The target is the major tail protein, with the sequence: MAVQATCPELKDILAANECLENFGGLGINVYAFNKADLKAPLKAEKNIYPALTSESFNTGKGLYKFECKESSQGHTFESLGRRKGFKQQLDYVLESVDAESAVVARAMNNLDLGYIIQDGAKSIIVYDSQHKFEYASGGIKGDTGKKPDDDRQVELSGTLQPTMYGRYEITEPETGGWDSLLASKNA

The starting design is a 63-residue minibinder with the sequence: SIIQNMQNMLQFMQQMLEQLQKKREERRQQGGGGDEEELEEAEELIEELQKEIEFMQQQLAAQ

This is the structural model for those sequences.
């Protein structure tokens, strides 16, 4: 596969579409997985992870899909310094989840999770085989109000560091997309 | 949809519970003097998560 430099001039190839598709934010779906559910740690070639299949997960395991509040999801990264790698940050707000957010946040901080988010035609994976995605202090929020008409929101904010690259990509399954790997479909 | 998001979250919470229970059993088998406080914290978290799971199951059943 040829390495794509910066945006080339318009030609009879698809390179121009890649440059034009980079408007807007991330897709509204966030896919989470427990690293313990993988049969083996994932290995990237540079900044690209291989496609996942149902064989990537232990029996009955897979991805968990969450629908986010519109425009709430973001992925950013920053350098930690020369030869110190990158810090990735992932933020999103879950759509109307009826759960005690403090309990959920505490539980998630005790687990080792990976995330996949769609960015146009490509997918970002926030994952490292060695380092844990960690929620910032107060990074998972929710409204546990007692009023019947309160909307519950779980705000999720966390980081993964250090990683060799600031952004990792992963190939979406050709048949059925990420939804084909949902844990609910392996039950 | 709200229903689908709740179903997905319930499934995820059940997965979290399973993993927390596994970690608790591993710590229990390893033992050690300082581990008693960690085991108590793990038991507390497991109990709270179980209550949230039951709550969400009730909400989904009411639909």
């Amino acid at each position: 596969m040829a390495v794509q430099a910066t945006c080339p001039e318009l030609k009879d190839i698809l390179a121009a579409n890649e440059c034009l598709e980079n408007f807007g934010g991330l897709g509204i779906n966030v896919y989470a997985f427990n690293k313990a559910d993988l049969k083996a740690p994932l290995k990237a070639e540079k900044n690209i992870y291989p496609a996942l299949t149902s064989e990537s997960f232990n029996t009955g395991k897979g991805l968990y899909k969450f629908e986010c509040k519109e425009s709430s999801q973001g992925h950013t990264f920053e350098s930690l310094g020369r030869r110190k790698g990158f810090k990735q940050q992932l933020d999103y707000v879950l759509e109307s989840v009826d759960a005690e957010s403090a309990v959920v946040a505490r539980a998630m901080n005790n687990l080792d999770l990976g995330y996949i988010i769609q960015d146009g035609a490509k997918s970002i994976i926030v994952y490292d085989s060695q380092h844990k995605f960690e929620y910032a202090s107060g990074g998972i929020k929710g409204d546990t109000g007692k009023k019947p008409d309160d909307d519950r929101q779980v705000e999720l904010s966390g980081t993964l560091q250090p990683t060799m690259y600031g952004r990792y990509e992963i190939t979406e399954p050709e048949t059925g997309g990420w939804d084909s790997l949902l844990a609910s479909k392996n039950a | 949809s709200i229903i689908q998001n709740m179903q997905n979250m319930l499934q995820f919470m059940q997965q979290m519970l399973e993993q927390l229970q596994k970690k608790r059993e591993e710590r229990r088998q390893q033992g050690g003097g300082g581990d008693e406080e960690e085991l108590e914290e793990a038991e507390e978290l497991i109990e709270e998560l179980q209550k949230e799971i039951e709550f969400m199951q009730q909400q989904l059943a009411a639909q």

The site combines a strand segment of the target bearing Y64 and F66 with a helical stretch bearing V103, V104, A107 and M108, followed by L111. Polar residues border this hydrophobic surface, among them N34, D37, S96 and D98. The binder lays its first helix across the site, while its second runs past target D98, V103 and R106. All structures and outcomes here are computed rather than measured, with each judgment of binding resting on an assessment of the modelled interface.

The first mutant pairs E41A with L49K in the second helix, and predicted affinity decreases relative to the start. In the starting design, the backbone of binder E41 hydrogen-bonds to target R106, and binder L49 rests against target V103. The mutant cannot be placed reliably, so its contacts are unknown. A lysine may be poorly suited beside valine, but the two replacements are not separated.

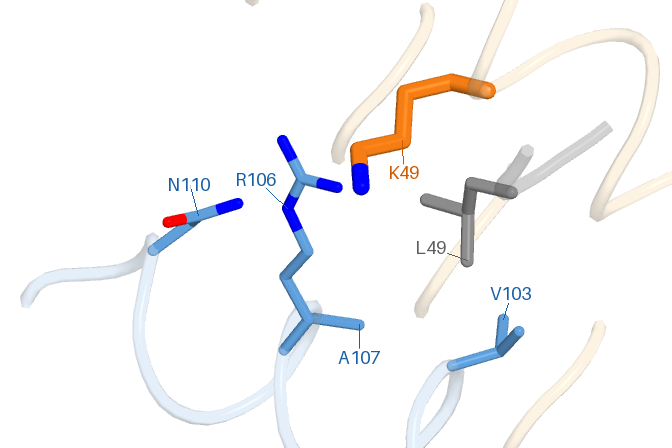
Binder replacement L49K near target V103, R106 and A107, with the old side chain in gray, the new one in orange and target residues in blue. Dashes in these pictures mark polar contacts in a single prediction; some don't hold up in repeat predictions, and the text doesn't count them.

Q11A, in the first helix, is computed to be favorable and becomes the running best. The glutamine touches target Y64, A183 and S184, whereas alanine keeps only Y64. Elsewhere, binder L20 gains contact with target L111, and binder L49 with target A107. Removing a long polar side chain may let the helices settle more closely onto the hydrophobic surface.

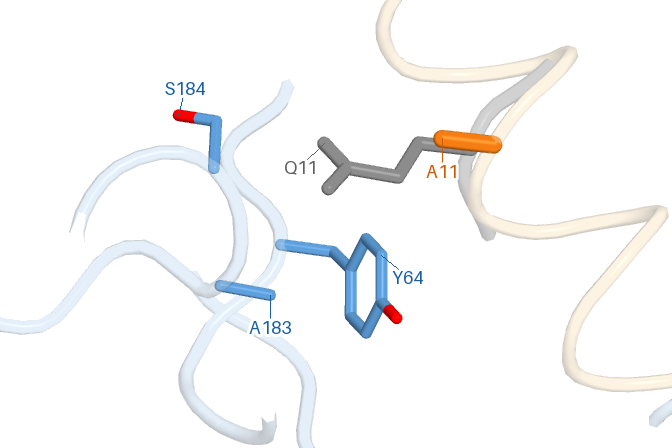
Binder replacement Q11A with target Y64, A183 and S184.

With L45E and E52Y together, predicted affinity decreases sharply. In the running best, binder L45 lies against target R106, A107 and N110, while binder E52 hydrogen-bonds to the backbone of target E100 and forms a salt bridge with target R152. No dependable pose emerges for the mutant. Adding charge at a packing position and removing it from an ion pair could both contribute.

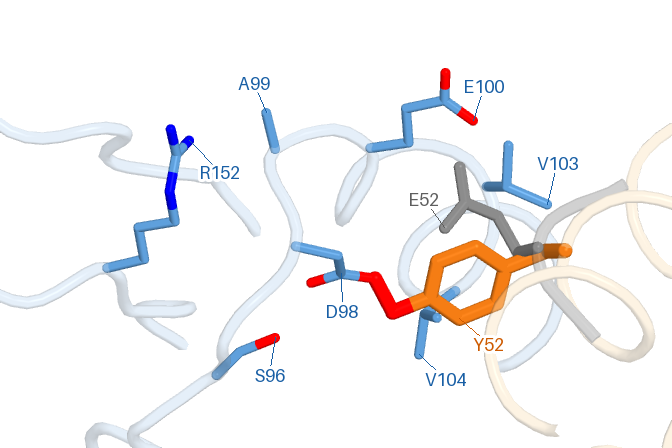
Binder replacement E52Y among target D98, E100, V103 and R152.

The conservative replacement M9L is computed to be unfavorable. Methionine at this first-helix position touches target F66 and V97, and leucine retains both while adding L94. The contacts do not explain the loss, although leucine's shape may fit less comfortably here.

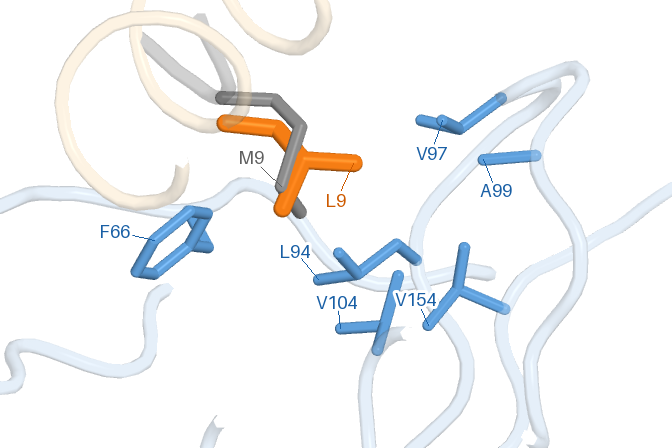
Binder replacement M9L beside target F66, L94 and V97.

Predicted affinity increases with Q15Y, which joins Q11A in the running best. The glutamine, on the first helix, hydrogen-bonds to target D37 and K61 and leans on Y64. Tyrosine keeps the D37 bond and the Y64 contact, gives up K61, and both bonds to and packs against target N34. An aromatic ring tipped with a hydroxyl plausibly suits this partly aromatic, partly polar edge of the site.

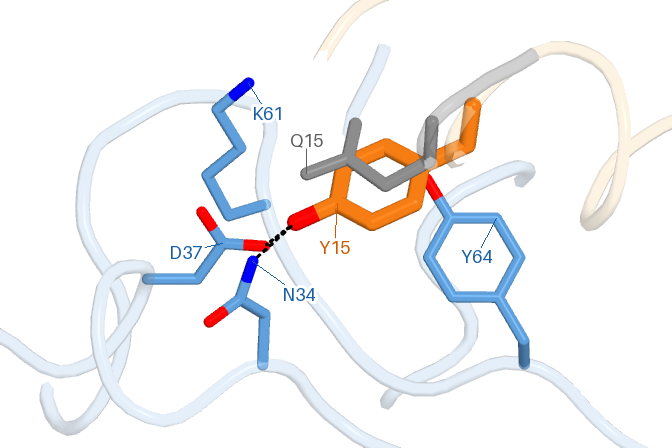
Binder replacement Q15Y with target N34, D37, K61 and Y64.

M9I leaves predicted affinity essentially unchanged, so methionine stays. In the running best, binder M9 now reaches target F66, L94 and V97, and isoleucine keeps the latter two. Since leucine retains F66 and fares worse, albeit in an earlier background, contact with that ring does not appear to decide the outcome.

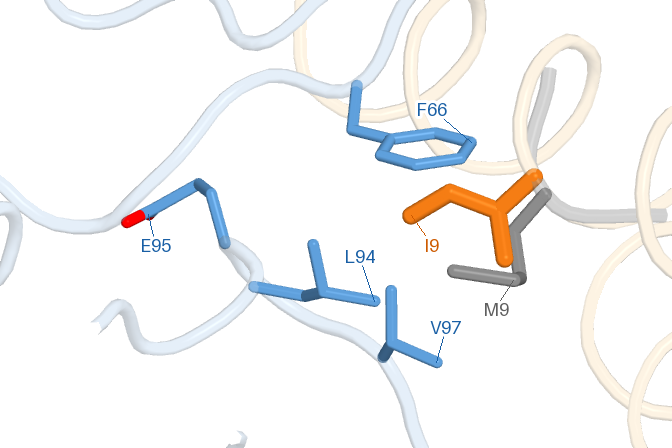
Binder replacement M9I beside target F66, L94 and V97.

Combining M6W in the first helix with L49A in the second is computed to be strongly unfavorable. Binder M6 only grazes target S96, whereas tryptophan bonds to its backbone and spreads over S96, V97 and D98. Alanine at binder position 49 all but loses target V103, and binder L20 parts from target A107. The added loop contacts may fail to repay the lost packing, or the bulky indole may itself be a burden.

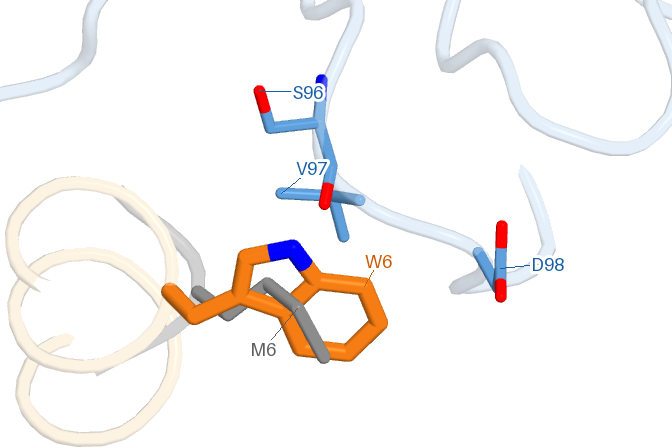
Binder replacement M6W at target loop residues S96, V97 and D98.

A large decrease in predicted affinity follows when the reversion Y15Q accompanies M16W. Glutamine hydrogen-bonds to target N34 and Y64 but lacks the tyrosine's bond to D37. Binder M16 sits against target A107, M108 and L111, while tryptophan leaves M108 and reaches R106 and N110. The whole binder shifts, and its M9 loses target V97. The shift suggests that tryptophan is too large here, though the reversion probably shares the cost.

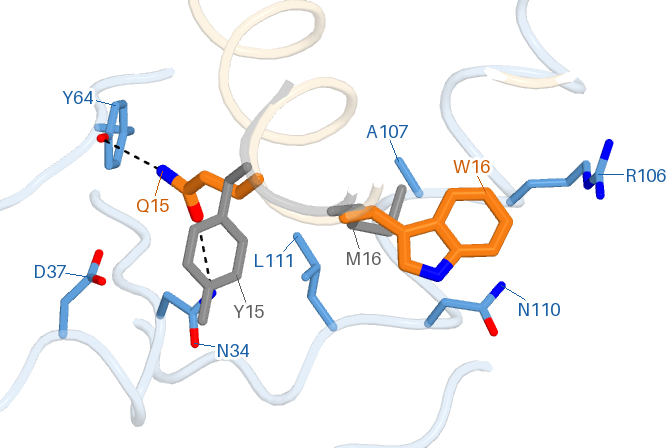
Binder replacements Y15Q and M16W near target N34, Y64, A107 and L111, with the old binder superimposed on the new pose.

The mutant carrying Y15H and E52N is computed to be highly unfavorable. Histidine preserves the tyrosine's partners and adds a hydrogen bond to target Y64. Asparagine keeps the glutamate's bond to the backbone of target E100 and removes a close pairing of negative charges, but no longer packs against E100 or V103. Its shorter reach may matter, although this pair cannot apportion the loss.

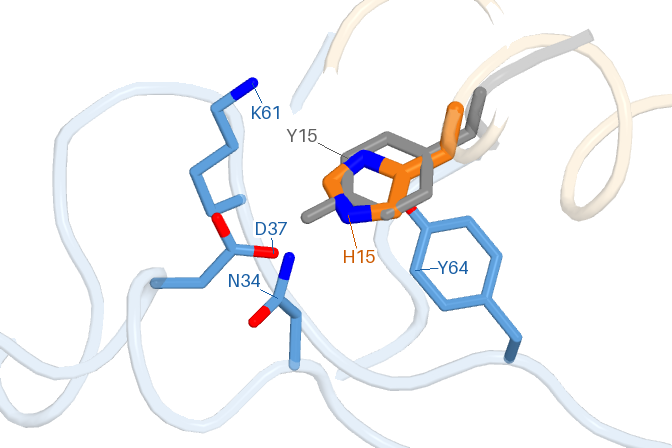
Binder replacement Y15H with target N34, D37, K61 and Y64.

Predicted affinity decreases for M16V with K23W, both in the first helix. Valine still touches target A107 and L111 but falls short of M108. Binder K23 hydrogen-bonds to the backbone of target N110, whereas tryptophan finds no lasting partner. Each replacement thus removes a contact made by a long, flexible side chain, and either could be responsible.

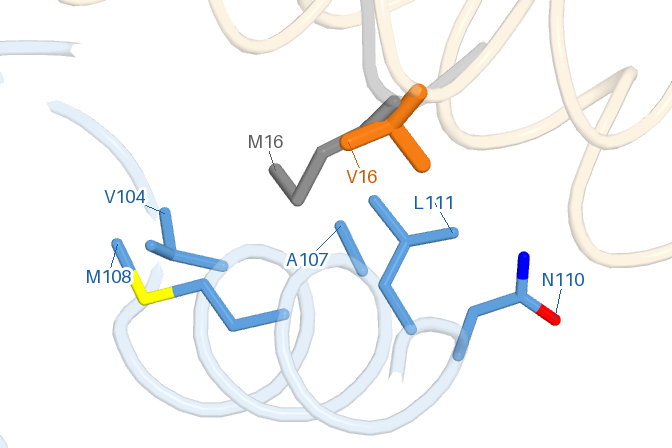
Binder replacement M16V against target A107, M108 and L111.

Together, I2R and F55R are computed to be favorable, and both enter the running best. Binder I2 touches target S96, while arginine there makes no stable contact. On the second helix, F55 lies against target D98, and its replacement hydrogen-bonds to the backbone of target S96, despite approaching the positive target R152. Binder F12 and M13 also gain contacts with target A32 and V104, respectively. Arginine may suit this polar, acidic loop better than phenylalanine does, but neither replacement is tested alone.

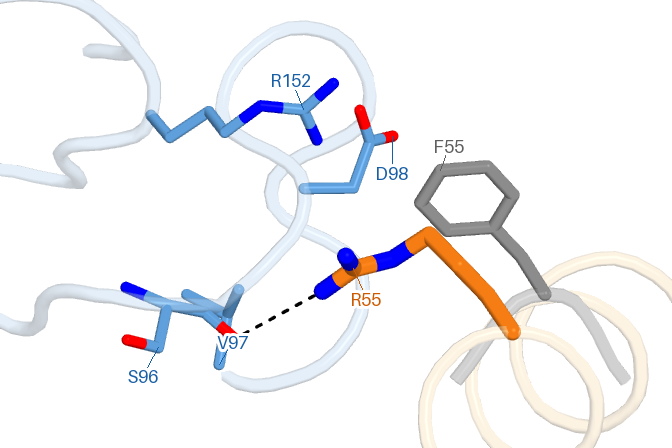
Binder replacement F55R near target S96, D98 and R152.

When F12M is paired with Q19W, predicted affinity decreases. Binder F12, midway along the first helix, nestles among target A32, Y64, F66 and M108. Methionine keeps the aromatic partners and touches L113, but loses A32 and M108. Tryptophan at binder position 19 contacts target L111 as glutamine does, and binder K23 loses its bond to target N110. A broad phenyl ring probably fills the hydrophobic centre better, though a cost from tryptophan cannot be excluded.

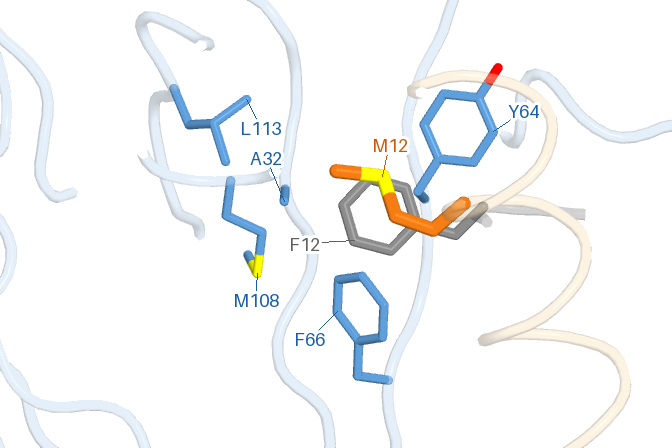
Binder replacement F12M among target A32, Y64, F66, M108 and L113.

The charge reversal E52R is computed to be strongly unfavorable. In the running best, the glutamate bonds to the backbone of target D98 and packs against D98 and V103, despite the neighbouring negative charge. Arginine forms a salt bridge with D98 and still touches V103, but the backbone bond disappears, as do the contacts of binder F12 with target A32 and binder L20 with target L111. Fit against the loop backbone seems to matter more than complementary charge.

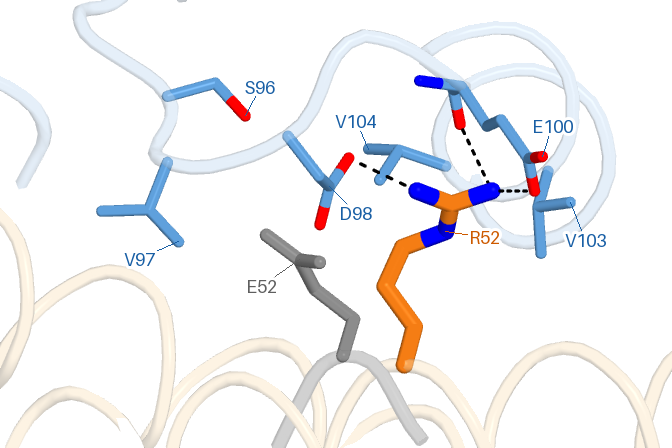
Binder replacement E52R with target D98, E100 and V103.

Y15E decreases predicted affinity. Glutamate forms a salt bridge with target K61 and a hydrogen bond with Y64, but gives up the tyrosine's bonds to target N34 and D37 and brings negative charge close to D37. That repulsion and the missing ring may outweigh the new ion pair.

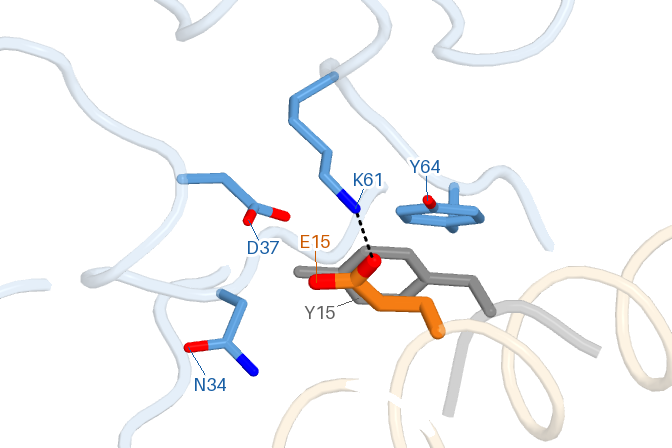
Binder replacement Y15E with target N34, D37, K61 and Y64.

On its own, Y15H is computed to be highly unfavorable. Histidine again keeps the bonds to target N34 and D37 and adds one to Y64, so the local contacts do not explain the result. Farther away, binder F12 loses target A32, and binder L20 loses target A107 and L111. The shorter side chain may satisfy its partners only by disturbing the helix's packing, and it could account for much of the earlier loss alongside E52N.

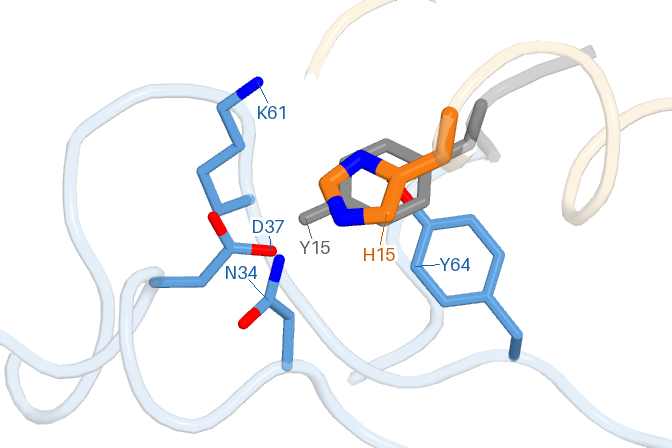
Binder replacement Y15H beside target N34, D37, K61 and Y64.

The best design overall carries I2R, Q11A, Q15Y and F55R, and has a confidently modelled interface and a predicted affinity far above that of the start. Its sequence is: SRIQNMQNMLAFMQYMLEQLQKKREERRQQGGGGDEEELEEAEELIEELQKEIERMQQQLAAQ

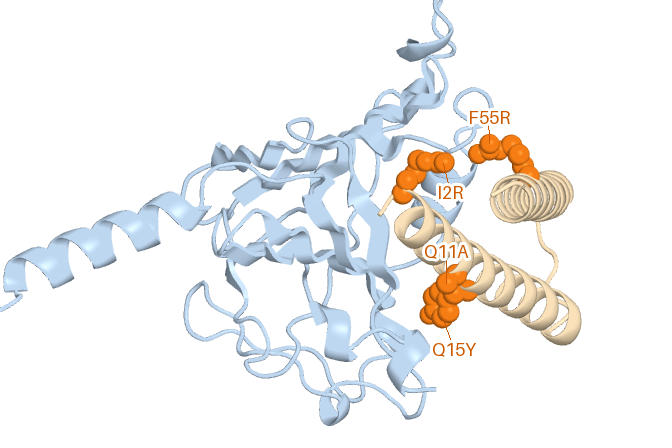
The whole final complex, with the target in pale blue, the binder in pale orange and the side chains of I2R, Q11A, Q15Y and F55R as orange spheres.

Against this target, the predictions favor a hydrophobic binder face bordered by well-placed polar groups. On the first helix, F12 and M16 cover the target surface from Y64 and F66 to M108 and L111, supported by L20, while L45 and L49 on the second cover target A107 and V103. The case for keeping these residues rests on contacts and paired replacements. Single replacements favor a small alanine at binder position 11, methionine or isoleucine at 9, tyrosine over glutamine, glutamate or histidine at 15, and glutamate over arginine at 52. Arginines at binder positions 2 and 55 are favored as a pair, with R55, like K23 and E52, bonding to the target backbone. The predictions argue against charging or shortening the packing leucines, introducing tryptophan at the positions tried, and accepting a new salt bridge or hydrogen bond at the expense of packing elsewhere.